The target is a core-binding (CB) domain-containing protein from Hyphomicrobiales.

Target sequence: MKLIDVIDAYLSLQLSLGMRFESAHRLLRQFARAMGDVRMDEIRPQNVAEFLRGAGPLSATWALKHSVLSGLYRFAIAIQLVNGR

Starting nanobody, numbered sequentially rather than by an antibody scheme: QVQLVESGGGVVQTGDSLMLSCTVSGHTLSTLNSGWFRQTPRKQREFVAAIFRVANLPIYGNSVKGRFTVSRDNAKNMVYLRMNSLKPEDTAVYFCAVRGPSASTAADPESWDYWGQGTQVTVSS

Co-folded model of the target and the binder:
Amino acid sequence: MKLIDVIDAYLSLQLSLGMRFESAHRLLRQFARAMGDVRMDEIRPQNVAEFLRGAGPLSATWALKHSVLSGLYRFAIAIQLVNGR
Amino acid sequence: QVQLVESGGGVVQTGDSLMLSCTVSGHTLSTLNSGWFRQTPRKQREFVAAIFRVANLPIYGNSVKGRFTVSRDNAKNMVYLRMNSLKPEDTAVYFCAVRGPSASTAADPESWDYWGQGTQVTVSS
Repeated sequence: MKLIDVIDAYLSLQLSLGMRFESAHRLLRQFARAMGDVRMDEIRPQNVAEFLRGAGPLSATWALKHSVLSGLYRFAIAIQLVNGR
Repeated sequence: QVQLVESGGGVVQTGDSLMLSCTVSGHTLSTLNSGWFRQTPRKQREFVAAIFRVANLPIYGNSVKGRFTVSRDNAKNMVYLRMNSLKPEDTAVYFCAVRGPSASTAADPESWDYWGQGTQVTVSS
């Protein structure tokens, strides 16, 4: 599964449920840009750690980024199970 | 050239069901996200439903959730919208649309690359 496909579906699903998370939206776009045109399984833990570390105070920015990415990855696992592995 | 042709519109009664079809030609449907919008004369296009290529994930607008079902048949290159429990408020021109994946939301009409010409659905009291 391509990262951009998963993000597209995830953001659209959140909006359809009445959720408006502008900061999450912005962070996921930044993540897509940082990772590029890749599959989800091509993203290594060090790539994620580098994104989480980014600019700004670790405690504030890191926690928000971690929470948003955790939600994305839980979603990706759920749709991968539906998509038959 | 990519073309989308809707069919199945018409005049029905409140409470009826109707199924819209969209035939996609000039592109492979399985590589696209597909969706339905509707428009009345006094309003902007309203998002109705989408079906994503990832996991065939369906997504619905709040006004139709629980009543409408979006689906597709990739072998026939067709997208469907089954509309149940129709109300007069569902009266509109219904448009089929397709797009590639993007970081924009499906609810934004400007994120959609190709559109059909529309089919009229009229729900009488």

All structures and binding effects described here are computed predictions, not experimental measurements.

Is binding to the target enhanced by the L57F variant? The binder's L57, in the CDR2 loop, rests against target F75. Yes, predicted binding is enhanced. F57 keeps that contact and also reaches target L13 and I79, while binder A55 picks up target N83. The broader aromatic side chain probably covers this hydrophobic patch more fully. L57F joins the baseline, the best design so far, on which each new variant is built and against which it is judged.

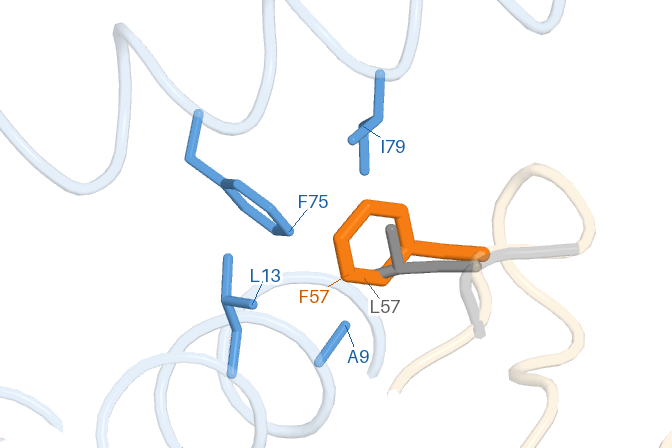
L57F, with the old side chain in gray, the new one in orange, and target A9, L13, F75 and I79 in blue. Dashes in these pictures mark polar contacts in a single prediction; the text counts only contacts that most of the models share.

Should T31D be considered a gain-of-binding variant? T31 sits in CDR1 and makes no lasting contact with the target. No, the predicted effect is neutral. Aspartate finds no steady partner either, which likely explains why the added negative charge matters so little. The baseline keeps T31.

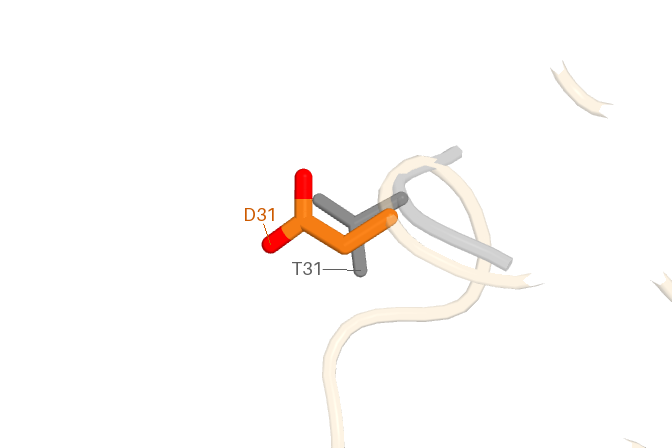
T31D, with no target residue near enough to be drawn.

Were the binder to carry R53Y, how would it fare? R53, in CDR2, lies against target D5 and forms a salt bridge with it. The variant is expected to fare far worse than the baseline. No reliable bound structure emerges for it, but a neutral tyrosine cannot replace arginine's charge pairing, and that is a plausible cause.

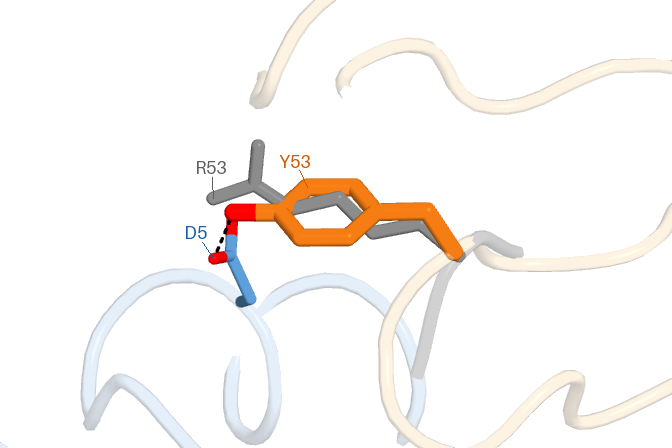
R53Y beside target D5.

If you tried N33Q, what would you anticipate? The binder's N33, in CDR1, makes a hydrogen bond to target D8. The prediction is a decline in binding, with no dependable placement on the target. Glutamine offers the same amide on a side chain one carbon longer, so the hydrogen bond may depend on asparagine's exact reach.

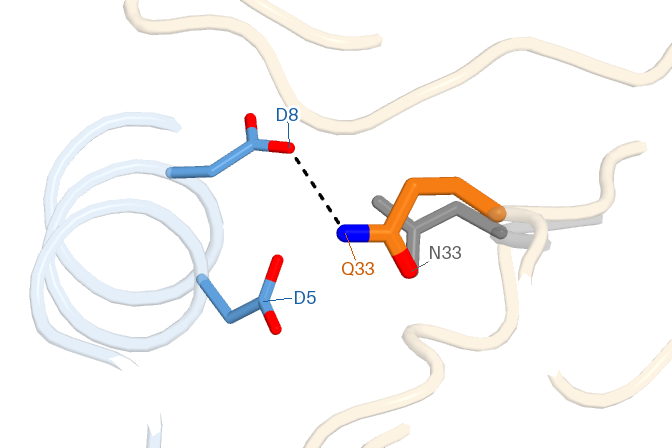
N33Q with target D5 and D8.

Is F52L/R99F a gain-of-affinity pair of mutations? F52 in CDR2 lies across target D8, A9 and S12, while R99 in CDR3 forms a salt bridge with that same D8. No, predicted affinity falls sharply. The bound arrangement becomes uncertain. Losing the ring's packing, the positive charge or both could be responsible, and this variant cannot separate them.

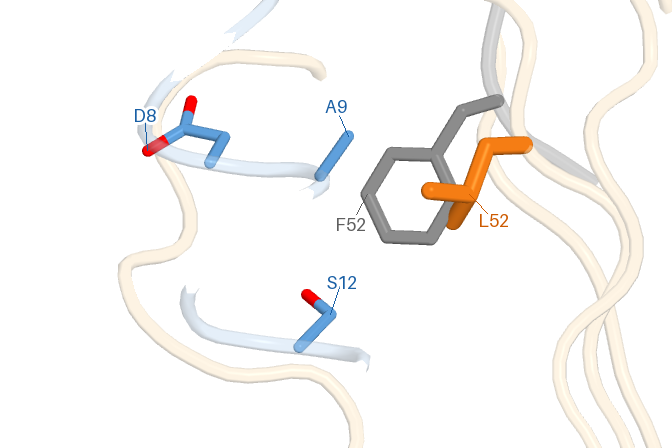
The F52L mutation with target D8, A9 and S12.

Does I59L enhance binding? The binder's I59, in CDR2, touches target S12 and L13. No, modelled binding is essentially unaltered. Leucine keeps those neighbors and adds target S16, so an extra contact does not automatically bring a gain. The two similar hydrophobic side chains seem to serve equally well, and I59 stays.

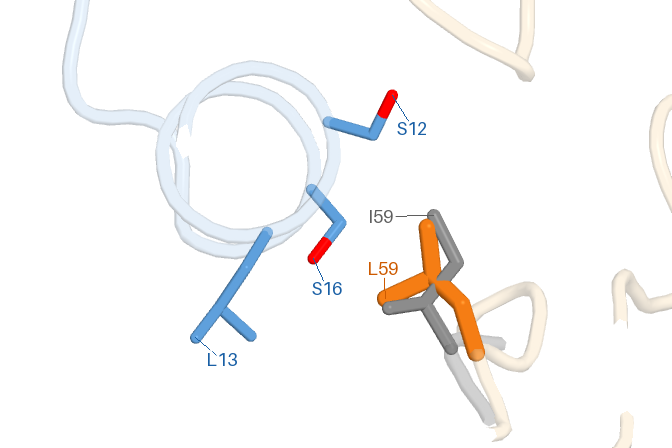
I59L alongside target S12, L13 and S16.

Should F52Y count as a gain-of-binding variant? It adds just a hydroxyl to the binder ring that sits against target D8, A9 and S12. No, it is predicted to lose a great deal of binding, and no convincing complex is found. The ring may fit so closely against the target helix that a polar hydroxyl has neither room nor a partner.

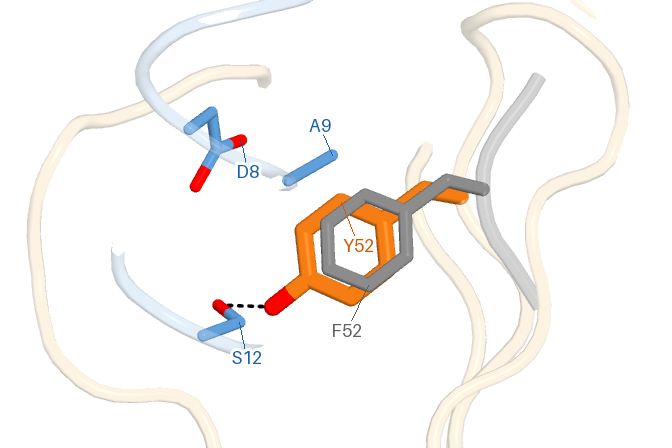
F52Y with target D8, A9 and S12.

How would a binder carrying F57G compare with the baseline? Its F57 currently covers target L13, F75 and I79. The variant is predicted to bind less well, and it cannot be placed with confidence. Glycine removes the side chain and makes the loop more flexible, and the order of phenylalanine over both leucine and glycine suggests that this patch rewards hydrophobic coverage.

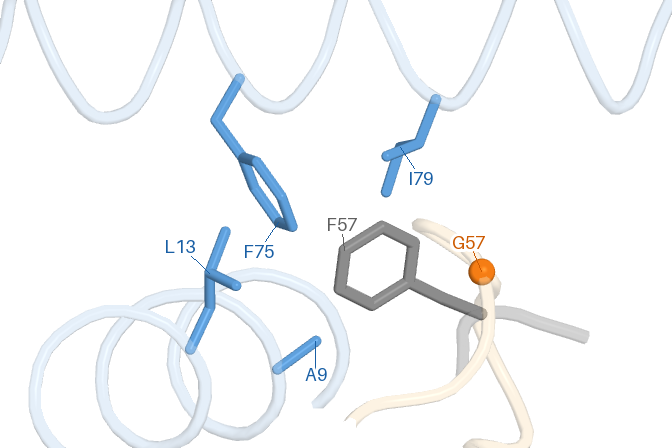
F57G laid onto the earlier design's pose, with target A9, L13, F75 and I79.

What would you expect from V54K? The binder's V54, in CDR2, nestles among target M1, D5 and I79. A steep decline in binding is predicted, with no well-defined complex. Although lysine might seem a natural partner for D5, the methionine and isoleucine make this spot partly hydrophobic, and it probably suits a long, charged side chain poorly.

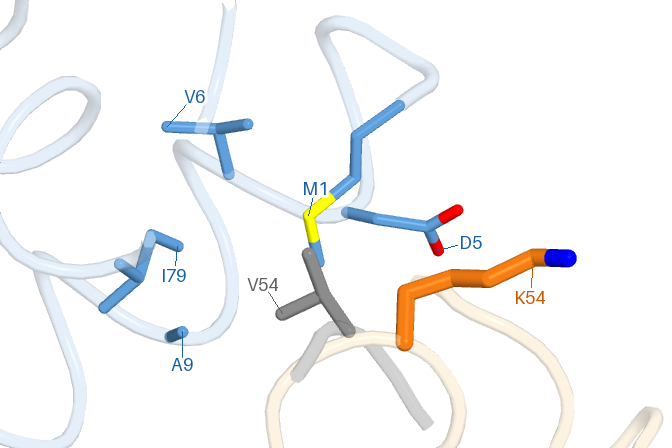
V54K among target M1, D5, V6, A9 and I79.

Is V54Y a gain-of-affinity mutation? Here an aromatic ring replaces the same valine next to target M1, D5 and I79. No, computed affinity is greatly reduced. Again the binder has no trustworthy position on the target. Taken with lysine, tyrosine suggests that the site prefers a compact, nonpolar side chain.

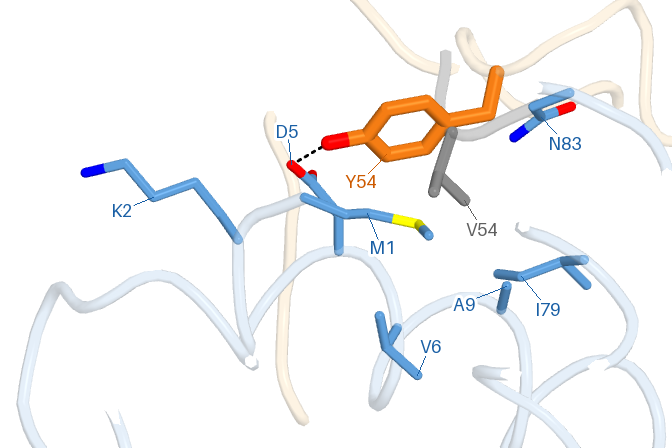
V54Y among target M1, K2, D5, V6, A9, I79 and N83.

Is binding enhanced by R53N/P101N? The binder's R53 pairs with target D5, and P101 in CDR3 leans on target I4 and D5. No, predicted binding is much diminished, and the structure of the complex is left in doubt. Asparagine lacks both arginine's charge and proline's rigid ring. Either loss could matter, so this variant does not establish how important P101 is by itself.

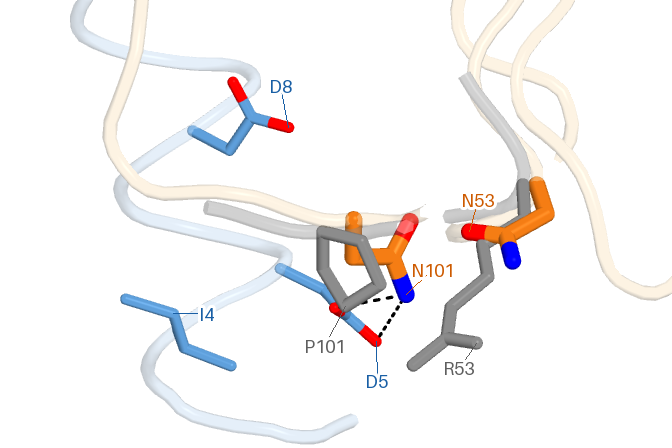
R53N/P101N with target I4, D5 and D8.

Should V54I/A103L be considered a gain-of-binding variant? The binder's V54 touches target M1, D5 and I79, while A103 in CDR3 makes a backbone hydrogen bond to target R29. Yes, it is predicted to gain binding. I54 now contacts target M1, D5 and V6. L103 retains the backbone bond and lies along target R29, A32 and R33.

Isoleucine is a modest, nonpolar extension of valine, and leucine can pack against alanine and the hydrocarbon stems of arginines. Better filling of either site could explain the gain, but neither mutation is tested alone. Both enter the baseline alongside L57F.

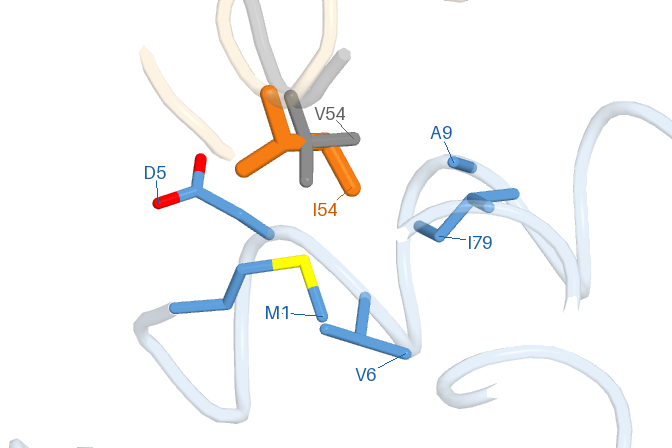
The V54I mutation with target M1, D5, V6, A9 and I79.

Were this new baseline to carry F52R, how would it fare? The mutation puts a positive charge in place of the ring that meets target D8, A9 and S12. The prediction is that it would fare far worse. The binder is modelled in a different pose, where R52 forms salt bridges with target D5 and D37, touches I4 and comes near the like charge of K2. Those bridges belong to a rearranged interface and apparently do not make up for the original fit.

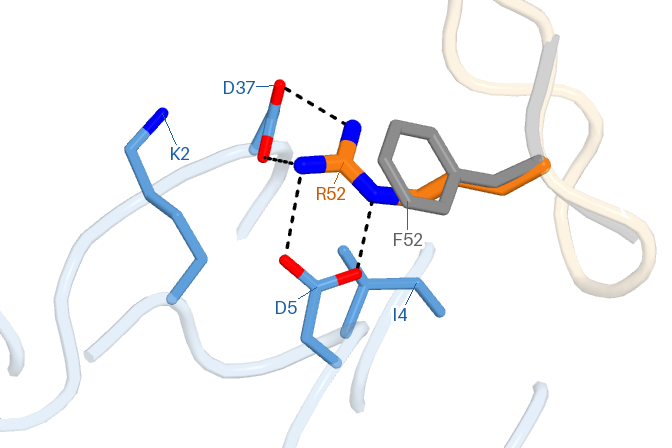
F52R, with the old binder laid onto the new pose, near target K2, I4, D5 and D37.

If you tried N33H, what outcome would you anticipate? This replaces the CDR1 amide that hydrogen-bonds to target D8 with a ring. The computed result is a large decline in binding, without a credible bound structure. Histidine can form hydrogen bonds, but like glutamine it is bigger than asparagine and may hold its donor in an unsuitable place.

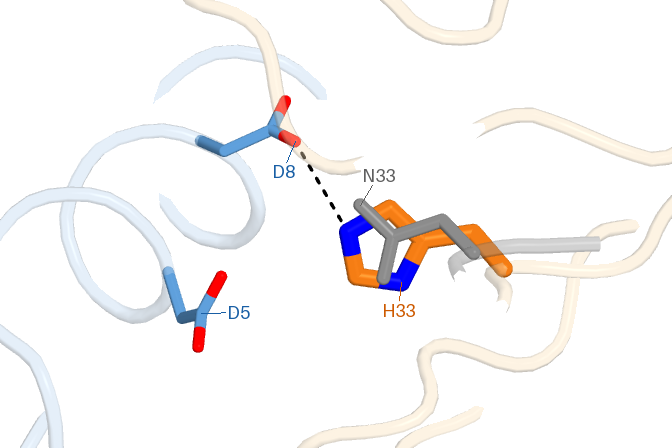
N33H with target D5 and D8.

Does T105H raise affinity? The binder's T105, in CDR3, sits against target L15. No, it strongly reduces predicted affinity. The variant has no clear binding position, so there are no dependable new contacts to explain the size of the loss.

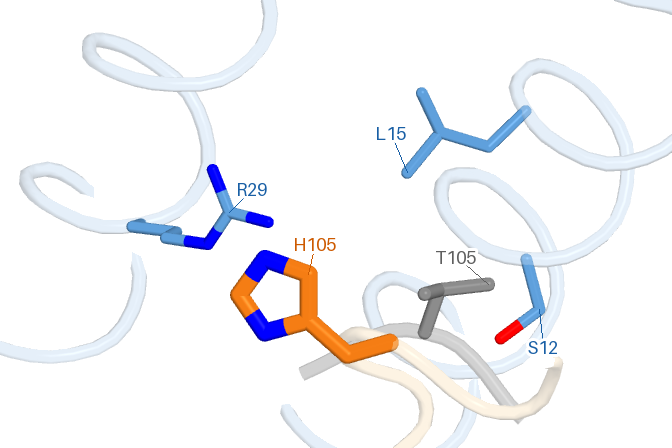
T105H laid onto the earlier design's pose, with target S12, L15 and R29.

Is binding enhanced by T105Y, which puts a different ring in place of the threonine touching target L15? No, it is predicted to be essentially unaltered. Y105 contacts target L11, L15 and H25 and forms a hydrogen bond with H25, yet gains nothing overall. Because tyrosine is tolerated, bulk alone cannot account for the histidine result, and the contacts leave the difference unresolved. T105 stays.

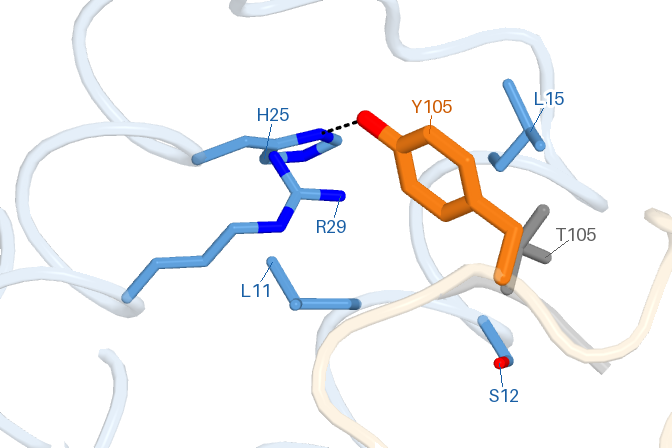
T105Y with target L11, S12, L15, H25 and R29.

Should R53Y be considered a gain-of-binding variant now that the baseline includes V54I/A103L? The binder's R53 still forms its salt bridge with target D5. No, the predicted loss is again large. This time the contacts can be read: Y53 rests on D5 and hydrogen-bonds to it. A neutral hydrogen bond appears to be a poor substitute for opposite charges here.

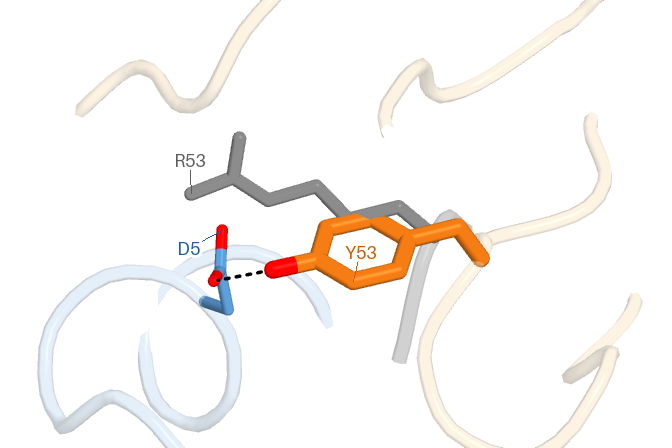
R53Y in the updated binder, beside target D5.

How would the binder fare with A107L? A107, in CDR3, has no consistent contact with the target. The variant is predicted to bind better than the baseline. L107 reaches target S12, L15 and S16, next to where binder T105 and A106 already sit. The longer hydrophobic side chain probably fills space that alanine leaves open, without giving up an existing interaction. A107L is carried forward.

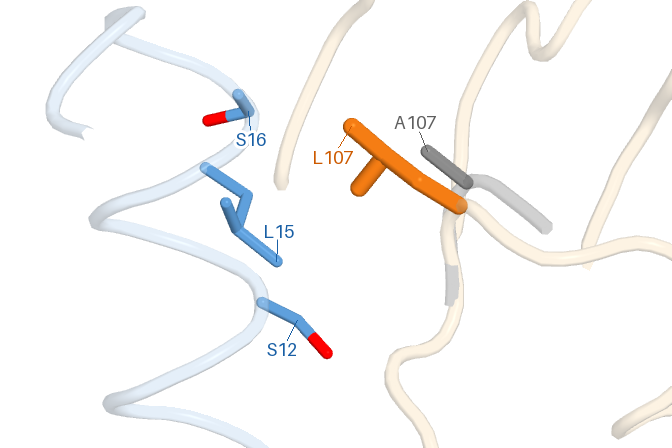
A107L with target S12, L15 and S16.

Is R99G a gain-of-affinity mutation? The binder's R99 forms the CDR3 salt bridge to target D8. No, expected affinity drops steeply, and no reliable complex emerges. With R99 changed alone, the case for its importance is clearer than it is from F52L/R99F. The lost charge pairing is the likely cause, though glycine may also loosen the loop.

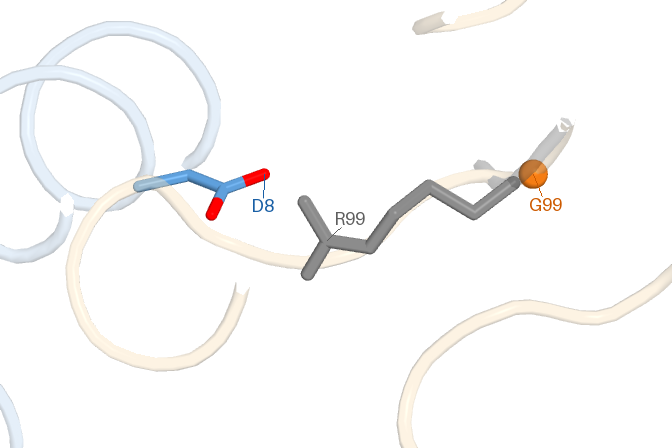
R99G laid onto the earlier design's pose, with target D8.

The best design overall carries V54I/L57F/A103L/A107L. It is predicted to bind far better than the starting nanobody, although confidence in its modelled interface is only moderate.

Final sequence: QVQLVESGGGVVQTGDSLMLSCTVSGHTLSTLNSGWFRQTPRKQREFVAAIFRIANFPIYGNSVKGRFTVSRDNAKNMVYLRMNSLKPEDTAVYFCAVRGPSLSTALDPESWDYWGQGTQVTVSS

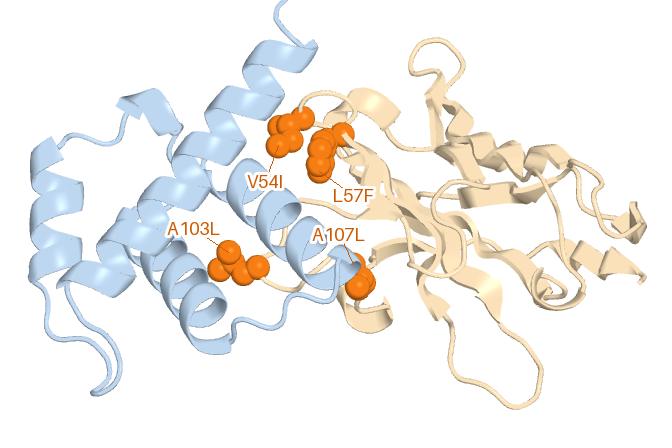
The whole final complex, with the target in pale blue, the binder in pale orange and the side chains that differ from the start as orange spheres.

So what does this target want from a binder? The predictions favor well-matched partners for its acidic D5 and D8: arginines at binder positions 53 and 99 for salt bridges, and a short asparagine at 33 for a hydrogen bond to D8. They also favor phenylalanine at 52, lying against the same helix. Backbone hydrogen bonds from binder S102, L103 and A106 to target D8, R29 and S12, respectively, complete this polar network.

Around it, the predictions favor fuller hydrophobic packing. Phenylalanine at 57 covers target L13, F75 and I79, and leucine at 107 reaches target S12, L15 and S16. Isoleucine at 54 and leucine at 103 are favored as a pair, with their separate contributions unknown. There is some freedom too, since T31D, I59L and T105Y each leave predicted binding about the same.

The changes to avoid, by these predictions, are removing either arginine, enlarging N33, replacing F52 even with tyrosine, stripping the side chain from 57, putting lysine or tyrosine at 54, and putting histidine at 105. The favored approach is to preserve the partners of target D5 and D8 and extend nonpolar side chains where the neighboring surface has room for them.